The target was a helix-turn-helix family protein from Clostridium argentinense: MSQDFTYGEYIKRERKKRNWSLKLLAAKLDVSLTYLADVENNRRYAFPEEKLLLLAEIFGITSNIKEYNLYLDLAAETRNTVPLDVEKFMLKNRELILFIRKLANKQFISEEYVSEILKNIKF

The starting design was a 68-residue minibinder: MSEKEELRKEAKERIAKAKTPEEKIFAYLASINETIEAGGRTGDDEIDELIDGLINAVLDRIVALIRA

Predicted structure:
């Protein structure tokens, strides 16, 4: 699968596959036509969480794990940040953030330390 | 074989034995710790690139675990 397109290109392709006008999708998403056009043409970041998740539902991709992961990855790339699902997981598992910080600082990390984090993970 | 090459070989062997996502994380972590200690013993800044690669591998395994 090619991964050389942007979030904007992805949503434009998915809209066109369904034969939806820009106006129709903007109405479905409850955003201005200009805002949607800007996102599709890479003039704006991906939609914030509420509209990002709504658009995934509108495209019917949330049950296809690989497609949904790609969707979230592409959105995150527009802001040079972590995907939404990863972000939410880390917020539920604060010790994972501490572990990642130790990694980033190239600190010694015991197997016992990591084992406790993994044991207590909340999905 | 240089110390860097030996560390890479040992890391590769640990990772090859690891079967579960958790086992892979532990294999990468053991290799990170060993490489950090080698760098502290030798003062060889070239080992830093190897550490970065192992850290990225751990991060990839964490993302895979989140998405399992």

The site was a largely hydrophobic, helical surface with charged residues at its margins. Binder helix 2 lay against the target's Phe108, Ile109, Val114 and Leu118. Helix 3 ran from the target's Lys106, past Leu103, Ile100, Phe99 and Leu96, to Phe89, Val86 and the acidic pair Asp73 and Asp85. All structures and effects described here came from computation, not from experiment.

The first variant was L65F, and the bottom line was essentially unchanged predicted binding. Binder Leu65, on helix 3, had only grazed the target's Leu118 and Phe123. The larger ring packed against both and against Ile121, but binder Val58 lost the target's Phe99, which may have offset the gain. The starting design remained the running best.

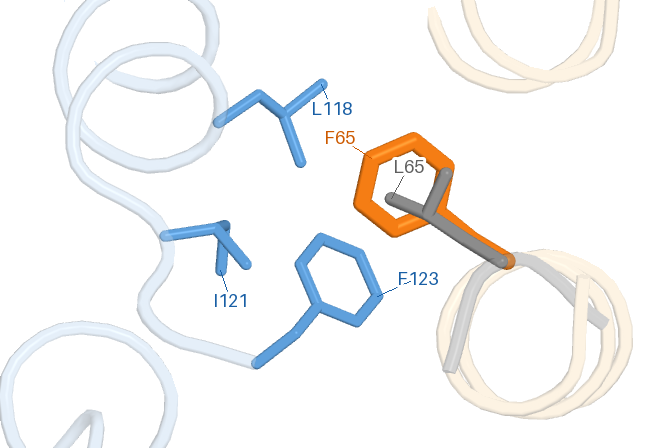
L65F beside target Leu118, Ile121 and Phe123, with the old side chain gray, the new one orange and the target's residues blue. Throughout, dashed lines are the polar contacts of just the one model drawn; the description keeps to bonds found in a majority of the models.

When introduced into this binder, I66V impaired predicted binding. Ile66, near the end of helix 3, had rested on the target's Val86 and Phe89, whereas the variant could not be placed reliably. Valine is just one carbon smaller, so this hydrophobic patch probably needed the reach of isoleucine.

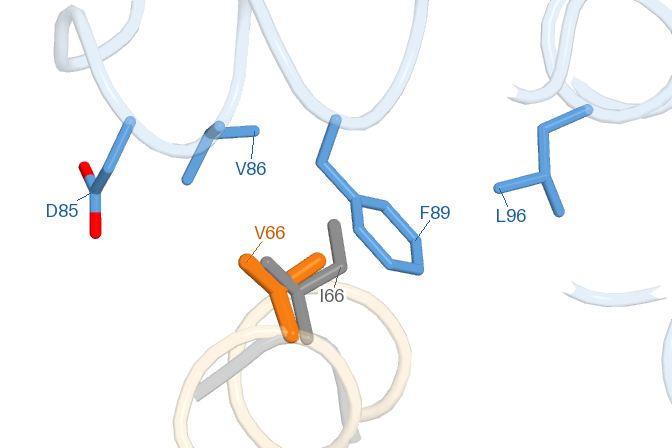
I66V with target Asp85, Val86, Phe89 and Leu96.

For E22D/F26L/D48E, the predicted consequence for complex formation was a large loss. Binder Glu22 had touched the target's Leu118, Phe26 had covered its Glu111, Val114 and Ser115, and Asp48 had formed a salt bridge with its Lys106. No dependable binding geometry remained. Losing the broad aromatic face was a plausible cause, though the replacements were not separated.

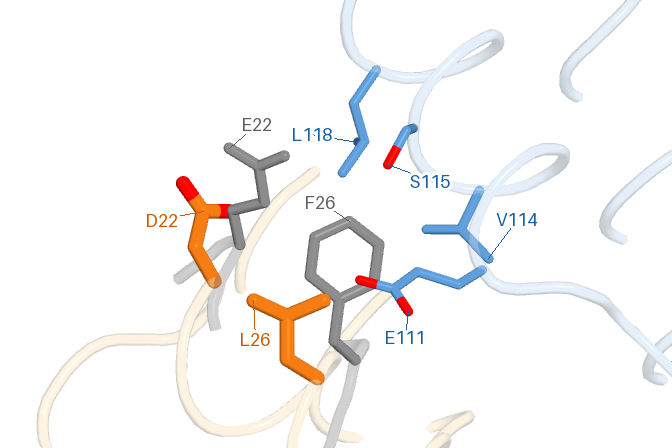
F26L and E22D with target Glu111, Val114, Ser115 and Leu118.

The bottom line on F26Y/L29R/R67F was much poorer predicted binding, with the binder's position left uncertain. Besides adding a hydroxyl to binder Phe26, this variant put a charge where Leu29 had met the target's nonpolar Ile109 and Val114. It also removed the charge through which binder Arg67 had paired with target Asp73 and Asp85. Any of these could have contributed.

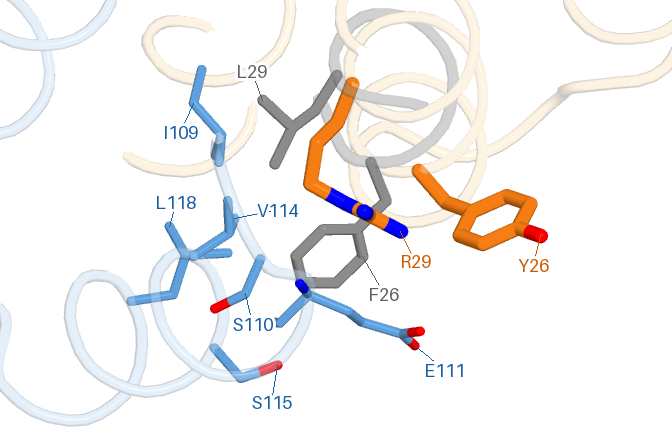
L29R and F26Y with target Ile109, Glu111, Val114 and Leu118.

Introducing I32L improved predicted binding, and this variant became the running best. On helix 2, either isomer only brushed the target's Leu103. The changes came elsewhere: binder Phe26 gained target Leu118, Leu29 gained Glu111 and Leu59 gained Leu103, while Val58 lost Phe99. Leucine suits helices better than the beta-branched isoleucine and may have helped its neighbours settle.

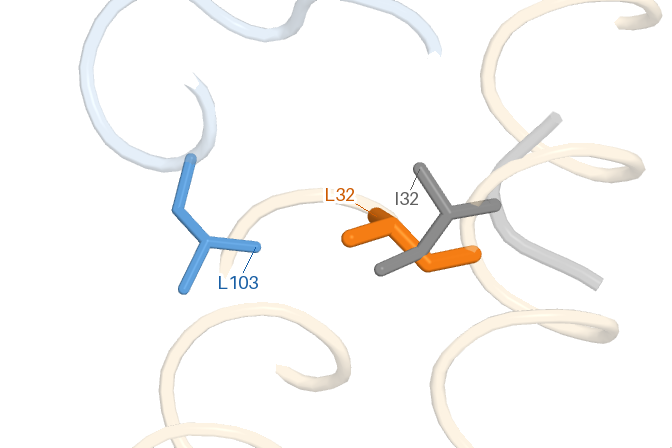
I32L next to target Leu103.

With E22T/I55T/L65M, complex formation was predicted to suffer greatly. Binder Met65 packed on the target's Leu118, but Thr22 no longer held that residue, and Thr55 gave up the contacts Ile55 had made with target Leu103 and Lys106. Binder Leu29 and Val63 also lost target Glu111 and Val86, respectively. A small polar side chain at 55 seemed a poor match for the hydrophobic surface, although it was never tried alone.

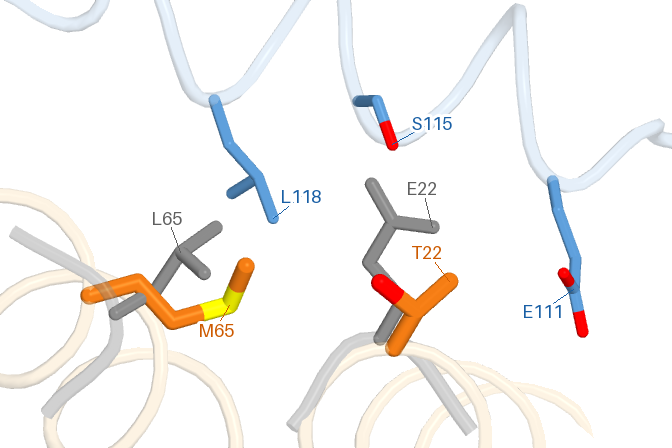
L65M and E22T with target Glu111, Ser115 and Leu118, the old binder laid onto the new pose.

The bottom line on E37P/I66V/R67E was far weaker predicted binding. No convincing complex emerged. Proline, which lacks the amide hydrogen a helix needs, replaced a binder glutamate that had skimmed the target's Phe108. Val66 repeated a shortening already unfavorable by itself, and Glu67 put a negative charge where arginine had paired with target Asp73 and Asp85, presumably turning attraction into repulsion.

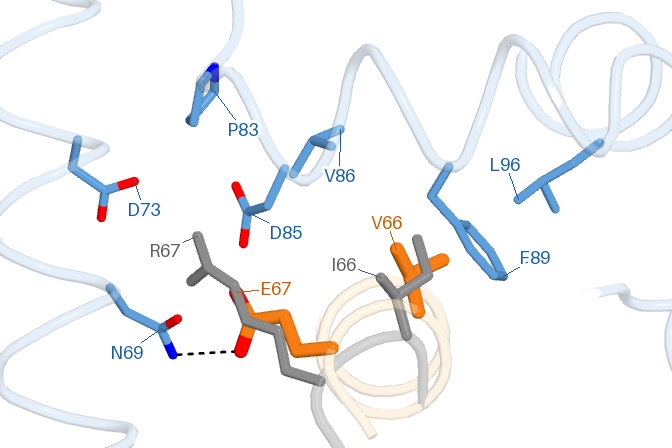
R67E and I66V with target Asn69, Asp73, Asp85, Val86 and Phe89.

Once introduced, R8K/E22K/L29V strengthened predicted binding, and all three replacements were carried forward. Binder position 8, on helix 1, stayed out of the interface. Lys22 packed on the target's Leu118 as glutamate had, suggesting that side-chain length counted for more there than charge. Binder Val29 kept target Ile109 and Val114 and traded Glu111 for Phe99, while Ile25 gained Leu118. The smaller valine may have let helix 2 fit more snugly, but no replacement could be credited individually.

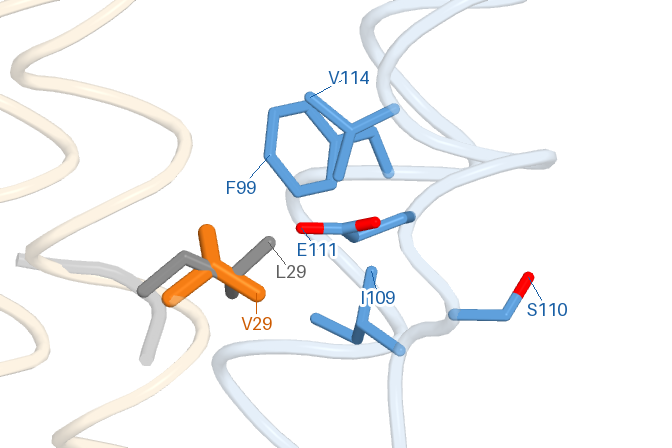
L29V with target Phe99, Ile109, Glu111 and Val114.

N56D made no appreciable difference to predicted complex formation and was not kept. Neither asparagine nor aspartate at this helix 3 position engaged the target consistently, so the added charge apparently had little to act on.

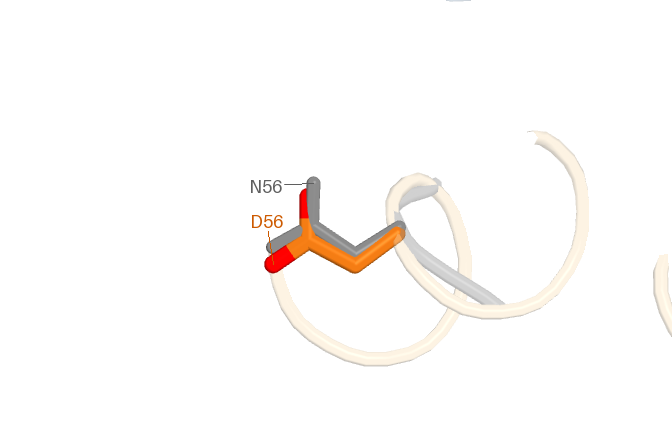
N56D, with no target residue near enough to be drawn.

The bottom line on F26K was a steep fall in predicted binding. Binder Phe26 had spanned the target's Glu111, Val114, Ser115 and Leu118, and with lysine no trustworthy arrangement was found. Although lysine might in principle have paired with that glutamate, a slender charged chain seemed unable to replace the wide nonpolar ring.

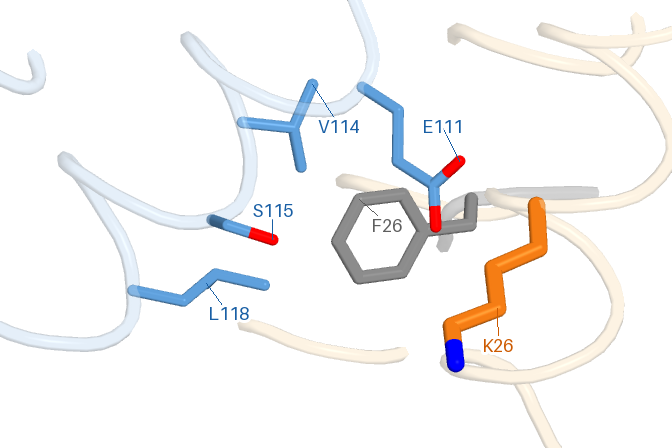
F26K with target Glu111, Val114, Ser115 and Leu118.

When placed in this binder, L59V had little effect on predicted binding. Leu59, in the middle of helix 3, had packed against the target's Ile100 and Leu103, which valine scarcely reached. Close packing there appeared dispensable, and the running best stood.

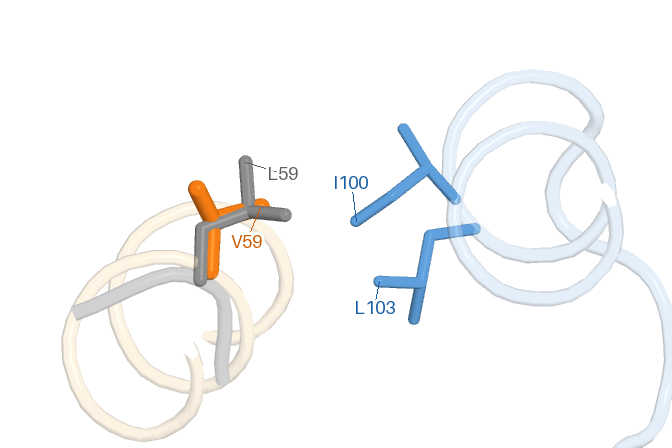
L59V with target Ile100 and Leu103.

For I25L/V63H/I66K, the predicted consequence was a severe loss, and the binder had no well-defined position. Its Ile25, Val63 and Ile66 had contacted the target's Leu118, Val86 and Phe89, respectively. Leucine preserved the chemistry of the first contact, so the likelier problem was bringing polar histidine and charged lysine against the other, nonpolar partners.

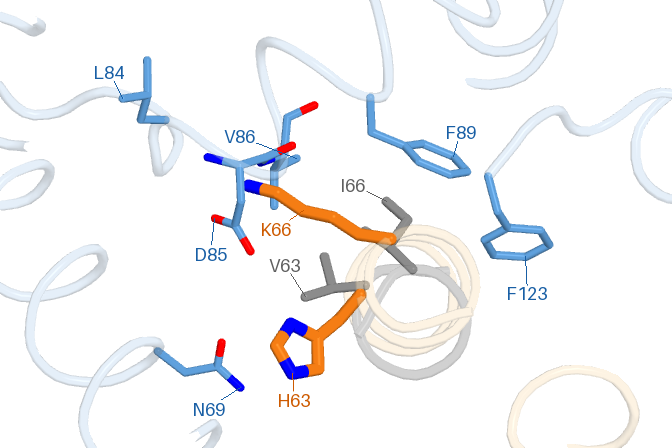
I66K and V63H with target Asp85, Val86, Phe89 and Phe123, the variant laid onto the earlier design's pose.

The bottom line on L59I was about the same predicted binding, and leucine was retained. Like valine, isoleucine made only glancing contact with the target's Ile100 and Leu103, and binder Val63 also lost target Val86. The position evidently tolerated several aliphatic shapes.

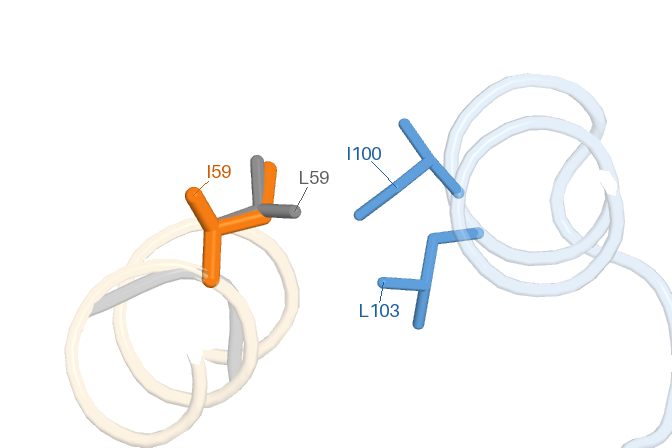
L59I with target Ile100 and Leu103.

Introducing I36L/D48N/R61E enhanced predicted binding and gave a new running best. Binder Leu36 lay against the target's Lys106, as isoleucine had. Binder Asp48 had by then lost its steady salt bridge, and neither position 48 nor 61 held the target before or after replacement. Elsewhere, binder Val58 regained target Phe99 and Ile66 gained Phe123. The benefit was perhaps indirect, since contacts at the replaced positions did not explain it.

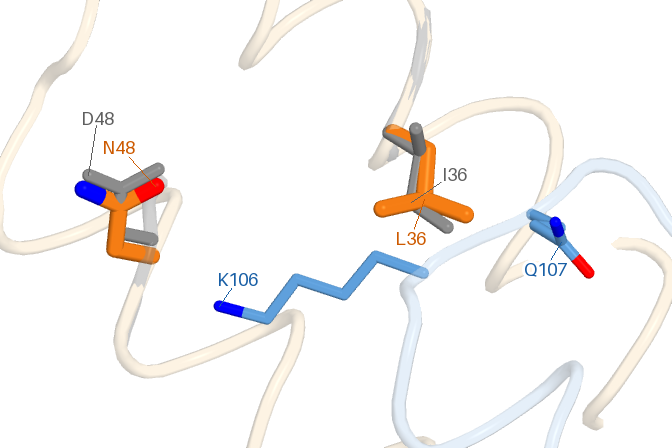
I36L and D48N with target Lys106 and Gln107.

With I55V/L59H/I62D, the predicted effect on complex formation was a heavy loss, and no credible docked structure resulted. Binder Ile55, Leu59 and Ile62 had formed a stripe along helix 3, covering the target's Lys106, Leu103, Ile100, Phe99 and Leu96. The variant shortened the first and made the others polar. Burying Asp62 against target Leu96 and Phe99 would probably have been especially costly, because a carboxylate sheds its water reluctantly.

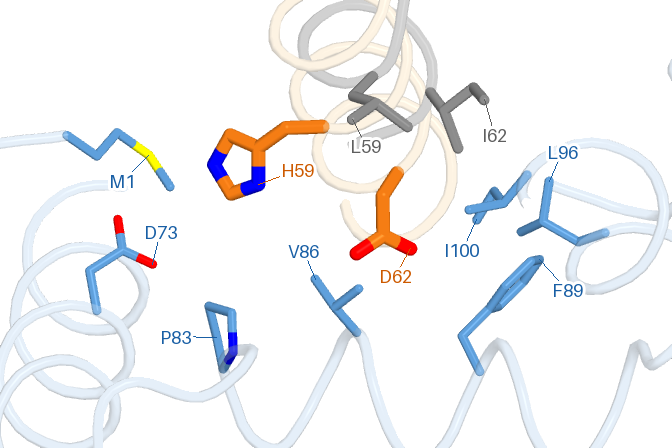
I62D and L59H with target Val86, Phe89, Leu96 and Ile100, the variant laid onto the earlier design's pose.

The bottom line on E46D/V58F/I66A was much poorer predicted binding, and the binder shifted. Its position 46 remained out of contact. Binder Phe58 kept target Phe99 and exchanged Leu103 for Leu96, Ile117 and Leu118, while Ala66 kept Phe123 but lost Phe89. Binder Glu37 picked up target Phe108, and Asp44 and Ile47 picked up Lys106, but Lys22 and Ile25 lost Leu118, and Ile25 also lost Phe99. The bulky ring may have displaced helix 2 while alanine left a gap, so new contacts did not amount to a better fit.

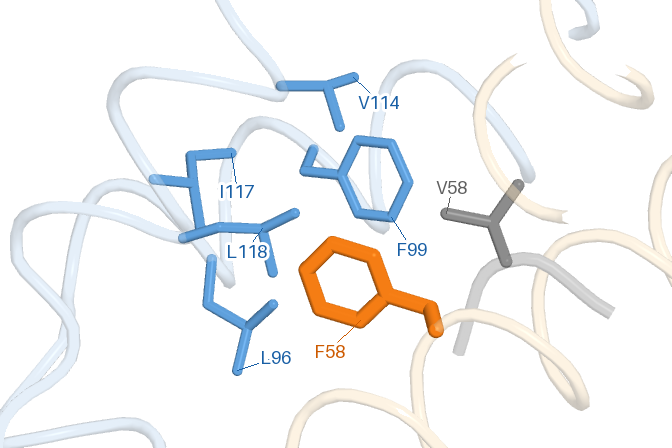
V58F with target Leu96, Phe99, Val114, Ile117 and Leu118, the old binder laid onto the new pose.

When introduced together, I51T/D52N/L59P sharply impaired predicted binding, leaving the placement unresolved. Binder Ile51 had packed along the target's Lys106 while Asp52 paired with its charge, and the replacements removed both nonpolar bulk and the countercharge. Proline at binder position 59, opposite target Ile100 and Leu103, could also have distorted helix 3 in a way valine and isoleucine would not.

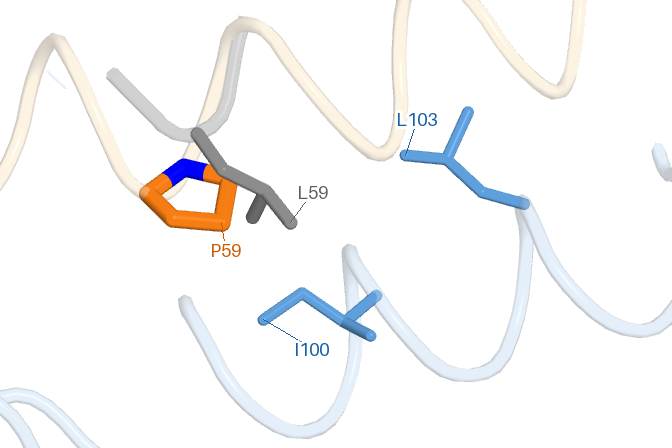
L59P with target Ile100 and Leu103.

The overall best design carried R8K/E22K/L29V/I32L/I36L/D48N/R61E. It was predicted to bind far better than the starting design, through a confidently modelled interface: MSEKEELKKEAKERIAKAKTPKEKIFAYVASLNETLEAGGRTGDDEINELIDGLINAVLDEIVALIRA

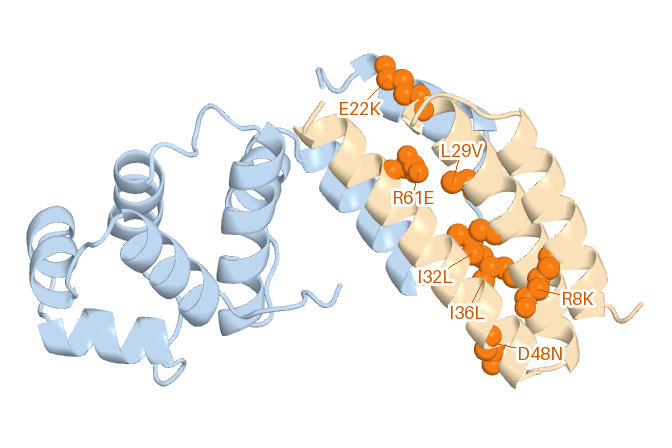
The whole final complex, with the target pale blue, the binder pale orange and side chains that differ from the start as orange spheres.

For this target, the predictions favored two intact helices presenting well-fitted hydrophobic side chains. The clearest preferences were binder Phe26, over target Val114 and Leu118, and Ile66, against target Phe89. On helix 2, the favored design also had a long side chain at 22, aliphatic residues at 25, 29 and 36, leucine at 32, and Asn33 hydrogen-bonded to the backbone of target Ile109. On helix 3, binder Ile51, Ile55, Val58, Ile62 and Val63 carried the nonpolar stripe, flanked by salt bridges from Asp52 to target Lys106 and from Arg67 to target Asp73 and Asp85. Binder position 59 accepted leucine, valine or isoleucine, 65 accepted leucine or phenylalanine, and 56 tolerated an acid.

The predictions argued against lysine at binder position 26 and against shortening Ile66. Less directly, since these changes came only in combinations, they also disfavored polar or charged residues in the hydrophobic stripe, a large ring at 58, prolines within the helices, and loss of the charges at 52 and 67.